# Substitutions in a minibinder against an HPt domain protein

The target is an HPt domain-containing protein from Thiohalobacter: MVSTDDTETVQAQLQALHERYQLALPERLAELNAHGQRLCRDGWEQGLAEQLQRELHNLAGGASTFGHPELGQAAGVLEQQLRRWLERDALPPASECEAFRDRLQSLAQLATAAPVPPPTAPTLPRR

The starting design is a 63-residue minibinder: SPSYFDEEQAEQMRRLLRLVRKIAKTQGKEAARKLIREYEYAFEYSPDDEIFREFRELVDELQ

Here is the predicted structure of the unmutated complex.
Amino acid sequence: MVSTDDTETVQAQLQALHERYQLALPERLAELNAHGQRLCRDGWEQGLAEQLQRELHNLAGGASTFGHPELGQAAGVLEQQLRRWLERDALPPASECEAFRDRLQSLAQLATAAPVPPPTAPTLPRR
Amino acid sequence: SPSYFDEEQAEQMRRLLRLVRKIAKTQGKEAARKLIREYEYAFEYSPDDEIFREFRELVDELQ
């Protein structure tokens, strides 16, 4: 056993963290999209908008960490738009909410791209 | 309470920080600093103040 479990080498552990995150993305995005659809269809509700803002913030960080920087960037843009609406304490126009919902839905396309590999872990120098 | 996905993400970020600490112990601070630098941008979006604080502490320790 090489471990040994050198399946747990630093590089392997980085890869596993990235893969675990990536495997959860489709279901995570589906739930996020359901929240956006409810917000636009059933009417603006402050608590749901705040929840969606937090979910987008967390997605921006997680996707950027674990191999999908374009997804993370797009999530961050949508988070900022939601924050601007929350700051105004006013309902967005229906057309703007629908455009936002459509942009949320398009995030799933960005998750289908090949993920960026994790950084190469440092190698032990000769000693 | 936070969603399942947010909890999983936080755990994964903590595991990443633990890997960096392990590199600092086994391969030295410079090696660890090179790795954590690749993730610096992502931690700025941390939803959890405790994870961001742990990241900041680690960066300081690796000076």

The site is mostly helical. It includes the target's Val10, Leu14, Leu17, His18, Arg20 and Arg28, a stretch from His57 to Phe66, and a loop carrying Pro119 and Pro122. The binder meets it mainly with two helices. All structures and outcomes here come from a model's estimate of the interface, and none has been measured.

## 1. D6Q and Y39W

In the binder's first helix, Asp6 forms a salt bridge with target Arg28. In the second, Tyr39 hydrogen-bonds to target His18. What follows from D6Q and Y39W?

Prediction: Affinity falls. Gln6 loses the salt bridge, and Trp39 packs against target Thr65 and Pro119 without bonding to His18. Either lost polar interaction could be responsible.

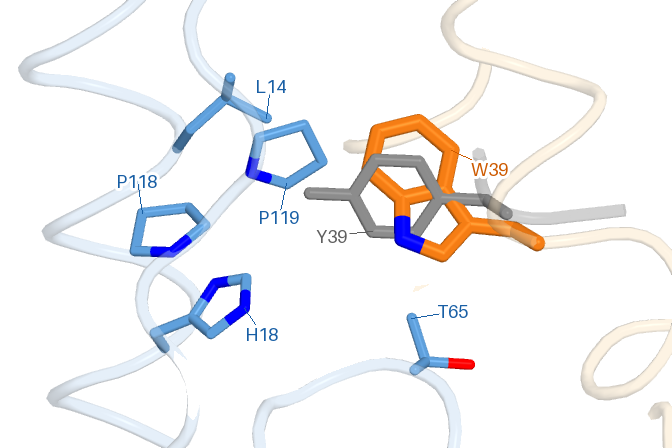
Y39W near target His18, Thr65 and Pro119, with the old side chain gray, the new one orange and target residues blue. Dashes in these pictures mark polar contacts in a single prediction; the text counts only contacts that most of the models share.

## 2. E8Y and Q9F

Binder Glu8 pairs with target Arg20, while its neighbor Gln9 hydrogen-bonds to target Arg28 and the Asn58 backbone. How does the aromatic mutant E8Y, Q9F fare?

Prediction: The predicted effect is negative. Tyr8 bonds to the Arg20 backbone, and Phe9 lies against target Tyr21 and Phe66. The new packing apparently cannot repay the lost polar contacts.

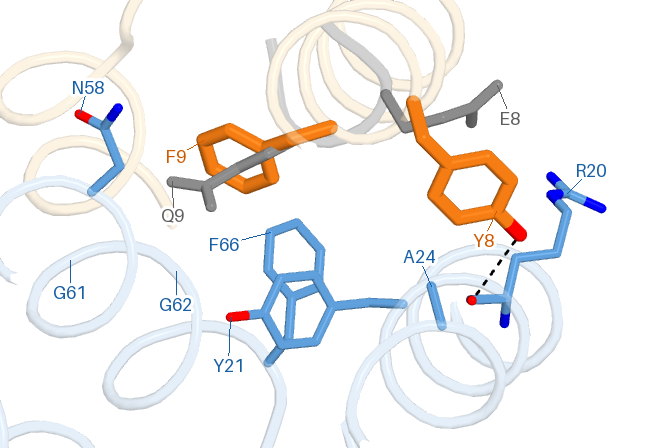
E8Y and Q9F near target Arg20, Tyr21, Asn58 and Phe66.

## 3. L19I and Y39H

Leu19, in the binder's first helix, rests on target Gln13 and Leu14, and Tyr39 bonds to target His18. What do L19I and Y39H do?

Prediction: This mutant has lower predicted affinity. Ile19 keeps the same partners, but the shorter His39 makes no bond to His18. That loss is the likelier cause, though isoleucine's branching may also matter.

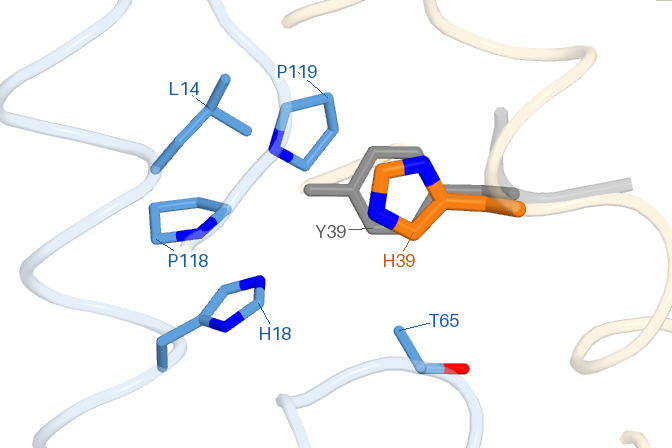
Y39H near target Leu14, His18 and Thr65.

## 4. Q27E and Y45S

Binder Gln27 only grazes the target's loop, whereas Tyr45, in the second helix, covers target His57, Ala60 and Gly61. What is the effect of Q27E with Y45S?

Prediction: Affinity is essentially unchanged. Glu27 touches target Thr123, and Ser45 makes a backbone hydrogen bond with His57. The ring at 45 seems dispensable, unless the substitutions offset each other.

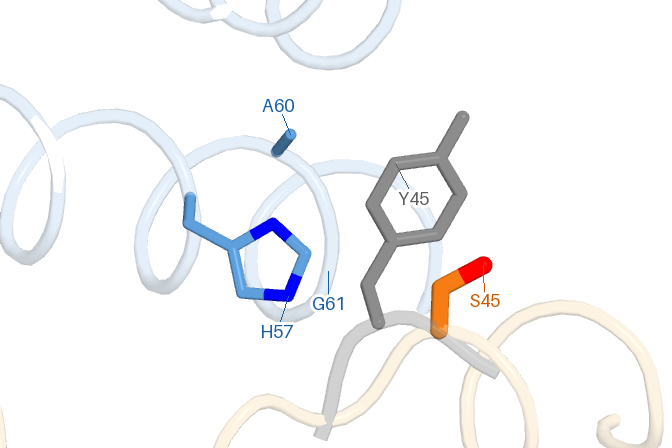
Y45S near target His57, Ala60 and Gly61.

## 5. L35A and A42Q

In the binder's second helix, Leu35 contacts target Leu14 and Pro119, and Ala42 sits against target Ser64 and Thr65. How do L35A and A42Q affect the interface?

Prediction: Affinity falls sharply. Ala35 leaves Leu14 and hardly reaches Pro119, while Gln42 keeps only Ser64. Lost hydrophobic packing at 35 and extra bulk at 42 are both plausible causes.

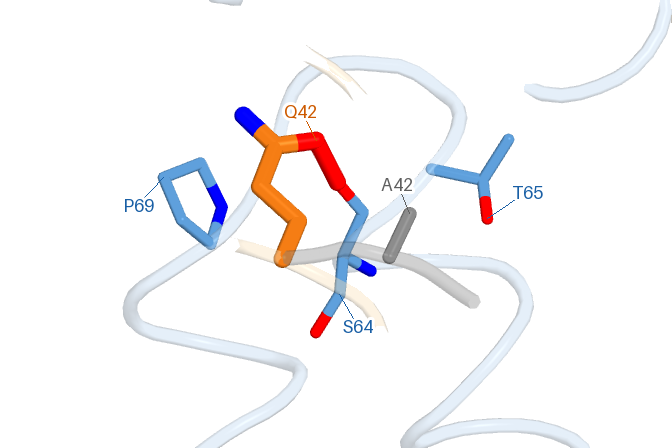
A42Q near target Ser64 and Thr65, with the old binder overlaid on the new pose.

## 6. D6E and E8A

Binder Asp6 and Glu8 form salt bridges with target Arg28 and Arg20, respectively. What happens with D6E and E8A?

Prediction: The predicted effect is neutral. Glu6 merely packs against target Asn58, and Ala8 has no lasting contact. Both bridges appear expendable, although new contacts from binder Tyr39 and Ala42 may compensate.

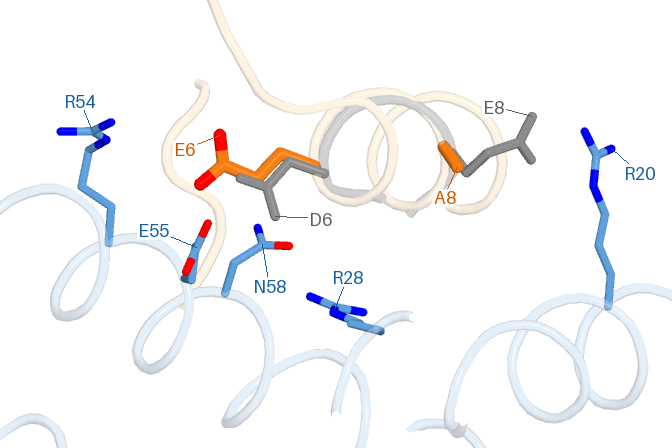
D6E and E8A near target Arg20, Arg28 and Asn58.

## 7. I23V and Y45S

Binder Ile23, in the first helix, touches target Val10, and Tyr45 lies across target His57, Ala60 and Gly61. What comes of shrinking both through I23V and Y45S?

Prediction: Affinity rises, and this mutant becomes the working design. Val23 retains Val10, Ser45 just brushes Gly61, and binder Asp49 gains a hydrogen bond to His57. Removing the ring may let this end settle differently, but Y45S brought no gain alongside Q27E, so it cannot take sole credit.

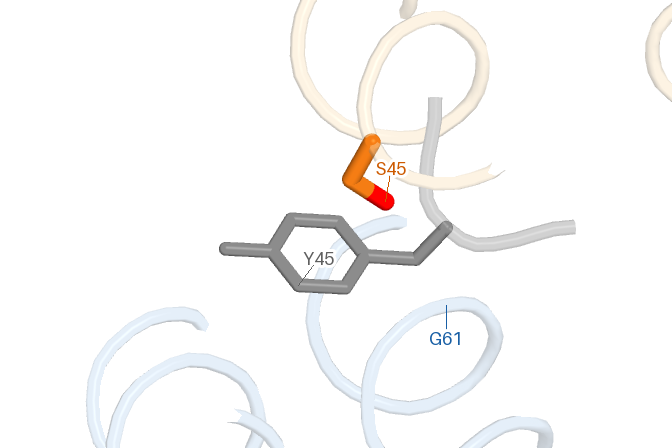
Y45S near target Gly61, with the old binder overlaid on the new pose.

## 8. F5I and E38M

In the working design, Phe5 leans on target Glu27 and Arg28, and Glu38 on target Pro119. How does the mutant F5I, E38M compare?

Prediction: Affinity holds about level. The binder shifts, yet both new residues keep those partners. Packing here seems to require neither a ring at 5 nor a charge at 38.

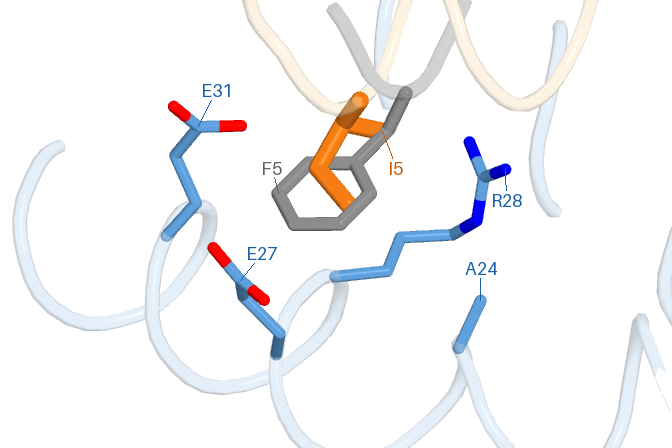
F5I near target Glu27 and Arg28.

## 9. D6K and Y39I

Binder Asp6 pairs with target Arg28, and Tyr39 engages target His18, Thr65 and Pro119. What do D6K and Y39I bring?

Prediction: The predicted effect is strongly negative. The binder moves, Lys6 scarcely touches target Asn58, and Ile39 reaches only target Leu14. Since trial 6 tolerated losing the bridge, the missing tyrosine is a likely cause, perhaps compounded by repulsion between Lys6 and Arg28.

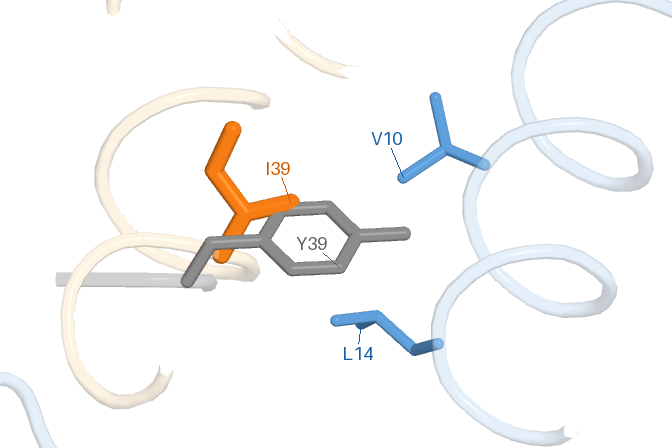
Y39I near target Val10 and Leu14, with the old binder overlaid on the new pose.

## 10. Q12D and K22R

In the binder's first helix, Gln12 contacts target Arg20, Tyr21 and Phe66, while Lys22 makes only glancing contact. What results from Q12D and K22R?

Prediction: Predicted affinity rises, making this the working design. Asp12 forms a salt bridge with Arg20, and Arg22 meets target Thr9. In a shifted pose, binder Tyr39 adds target Leu14 and Phe66, and Tyr41 adds target Ala60. The charge pair is an attractive explanation, but neither substitution is tested alone.

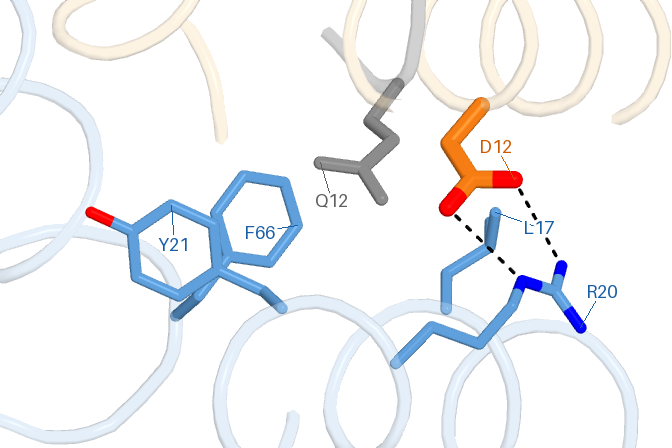
Q12D near target Leu17, Arg20, Tyr21 and Phe66.

## 11. R22F and Y39L

Binder Arg22 touches target Thr9, and Tyr39 now nestles among target Leu14, His18, Thr65, Phe66 and Pro119. How does the mutant R22F, Y39L do?

Prediction: A steep fall in affinity follows. The pose changes, with Phe22 against the target's N-terminal residues and Leu39 retaining only Pro119. Leucine probably lacks the reach for this pocket, and it cannot hydrogen-bond to His18.

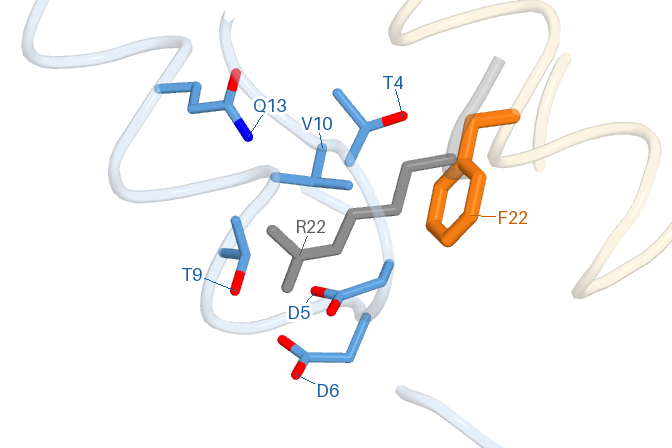
R22F near target Thr4, Asp5, Asp6 and Val10.

## 12. K34N and L35R

Binder Lys34 has no stable partner on the target, while Leu35 packs against target Leu14. What is the result of K34N and L35R?

Prediction: Affinity falls a long way. Asn34 skims target Pro122, and Arg35 hydrogen-bonds to target Gln11 and the Pro119 backbone as the binder shifts. Despite those bonds, a long, charged side chain probably fits poorly beside hydrophobic Val10 and Leu14.

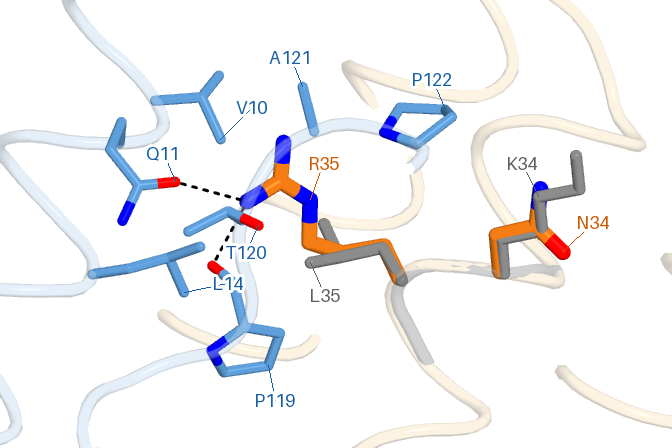
K34N and L35R near target Val10, Gln11, Leu14 and Pro119, with the old binder overlaid on the new pose.

## 13. D6E and Y41A

Binder Asp6 no longer holds a steady contact, and Tyr41, in the second helix, covers target Ala60, Gly61 and Ser64. What do D6E and Y41A change?

Prediction: The effect on predicted affinity is negative. Glu6 gains a salt bridge with target Arg54, but Ala41 loses touch with the target. Uncovering that patch of small residues likely outweighs the new bridge.

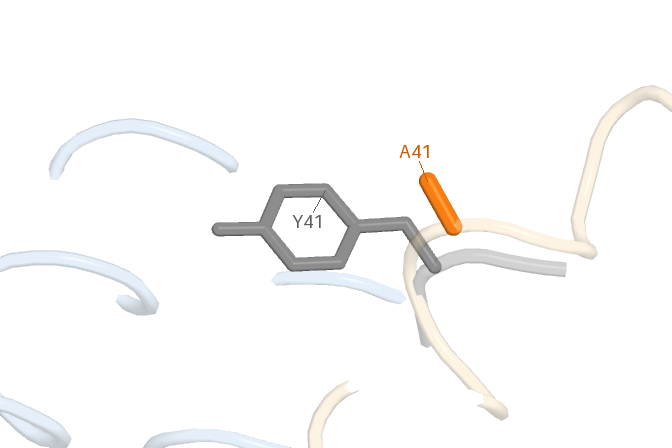
Y41A, with no target residue near enough to be drawn.

## 14. Q9E and S45A

Binder Gln9 now lightly touches target Tyr21, Arg28 and Asn58. Ser45 contacts target His57 and has a backbone hydrogen bond with Asn58. Where do Q9E and S45A lead?

Prediction: Affinity falls. Glu9 gains a salt bridge with Arg28, and Ala45 keeps the backbone bond, so the local contacts do not explain it. Binder Tyr41 loses target Ala60 and Ser64, which may contribute.

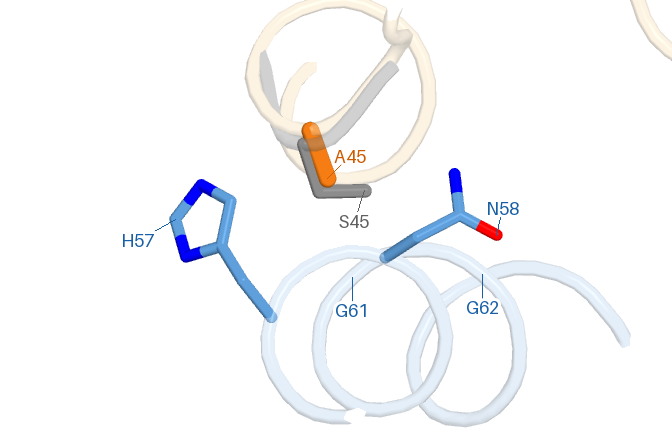
S45A near target His57, Asn58 and Gly61.

## 15. Y41R and D48S

Binder Tyr41 lies over target Ala60, Gly61 and Ser64, while Asp48, in a loop, has no regular target contact. How do Y41R and D48S fare?

Prediction: Here the predicted effect is negative. The pose shifts, and neither new residue holds onto the target. As with alanine, the likely problem is the loss of a flat ring suited to this shallow surface.

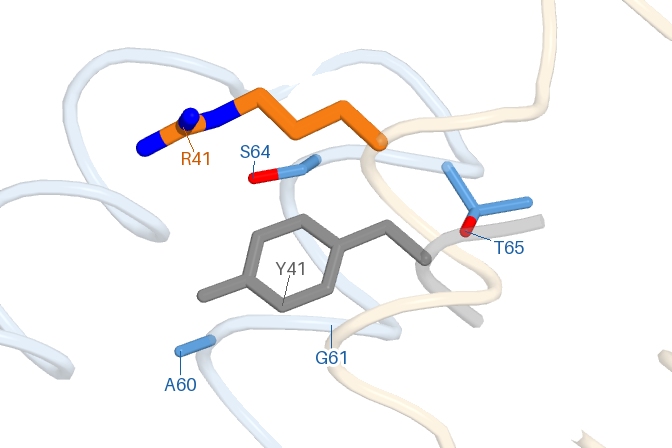
Y41R near target Ala60, Gly61 and Ser64.

## 16. L19Q and E38K

Binder Leu19 contacts target Val10, Gln13 and Leu14, and Glu38 rests on target Pro119. What follows from L19Q and E38K?

Prediction: Predicted affinity falls. Gln19 loses Val10, while Lys38 keeps Pro119. A polar amide probably suits this hydrophobic patch less well than leucine, though the charge reversal could also count.

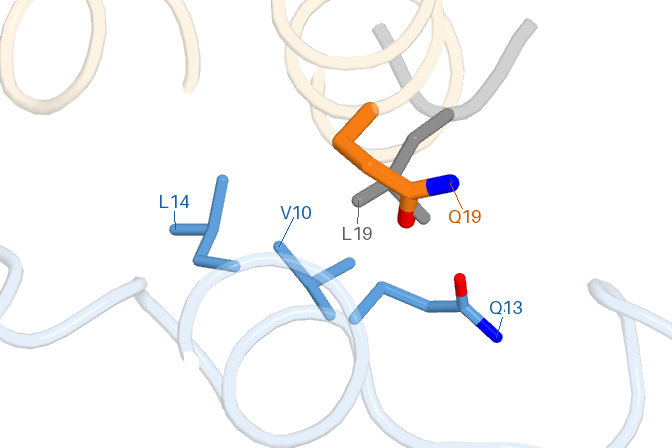
L19Q near target Val10, Gln13 and Leu14.

## The final design

The best design, from trial 10, carries Q12D, K22R, I23V and Y45S: SPSYFDEEQAEDMRRLLRLVRRVAKTQGKEAARKLIREYEYAFESSPDDEIFREFRELVDELQ

Its predicted affinity exceeds that of the start, and its interface is modelled with confidence.

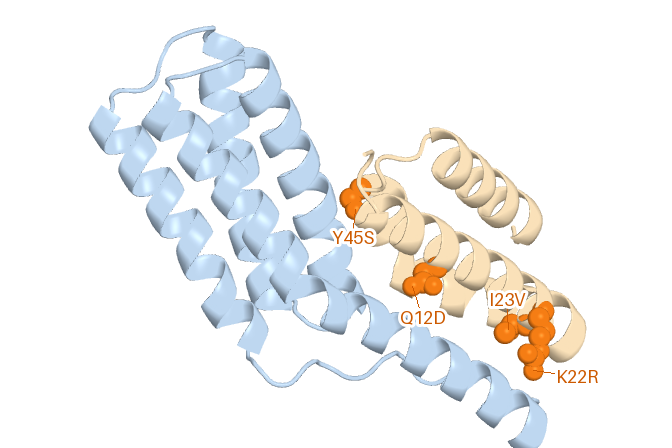
The final complex, with the target pale blue, the binder pale orange and side chains that differ from the start as orange spheres.

## What this target wants

Every mutant pairs substitutions, so lessons about single positions are inferences. The predictions most consistently favor tyrosine at binder position 39, packing among target Leu14, Thr65, Phe66 and Pro119 while hydrogen-bonding to His18. They also favor leucines at 19 and 35 against the target's Leu14 patch, and Tyr41 over target Ala60, Gly61 and Ser64.

The preferred design has aspartate at 12 facing target Arg20, arginine at 22, valine at 23, and small residues at 42 and 45. Positions 5 and 38 tolerate some hydrophobic alternatives.

The predictions disfavor replacing either tyrosine, shrinking Leu35, or putting polar side chains at 19 or 35. Added salt bridges and hydrogen bonds are not expected to make up for disturbing this packing.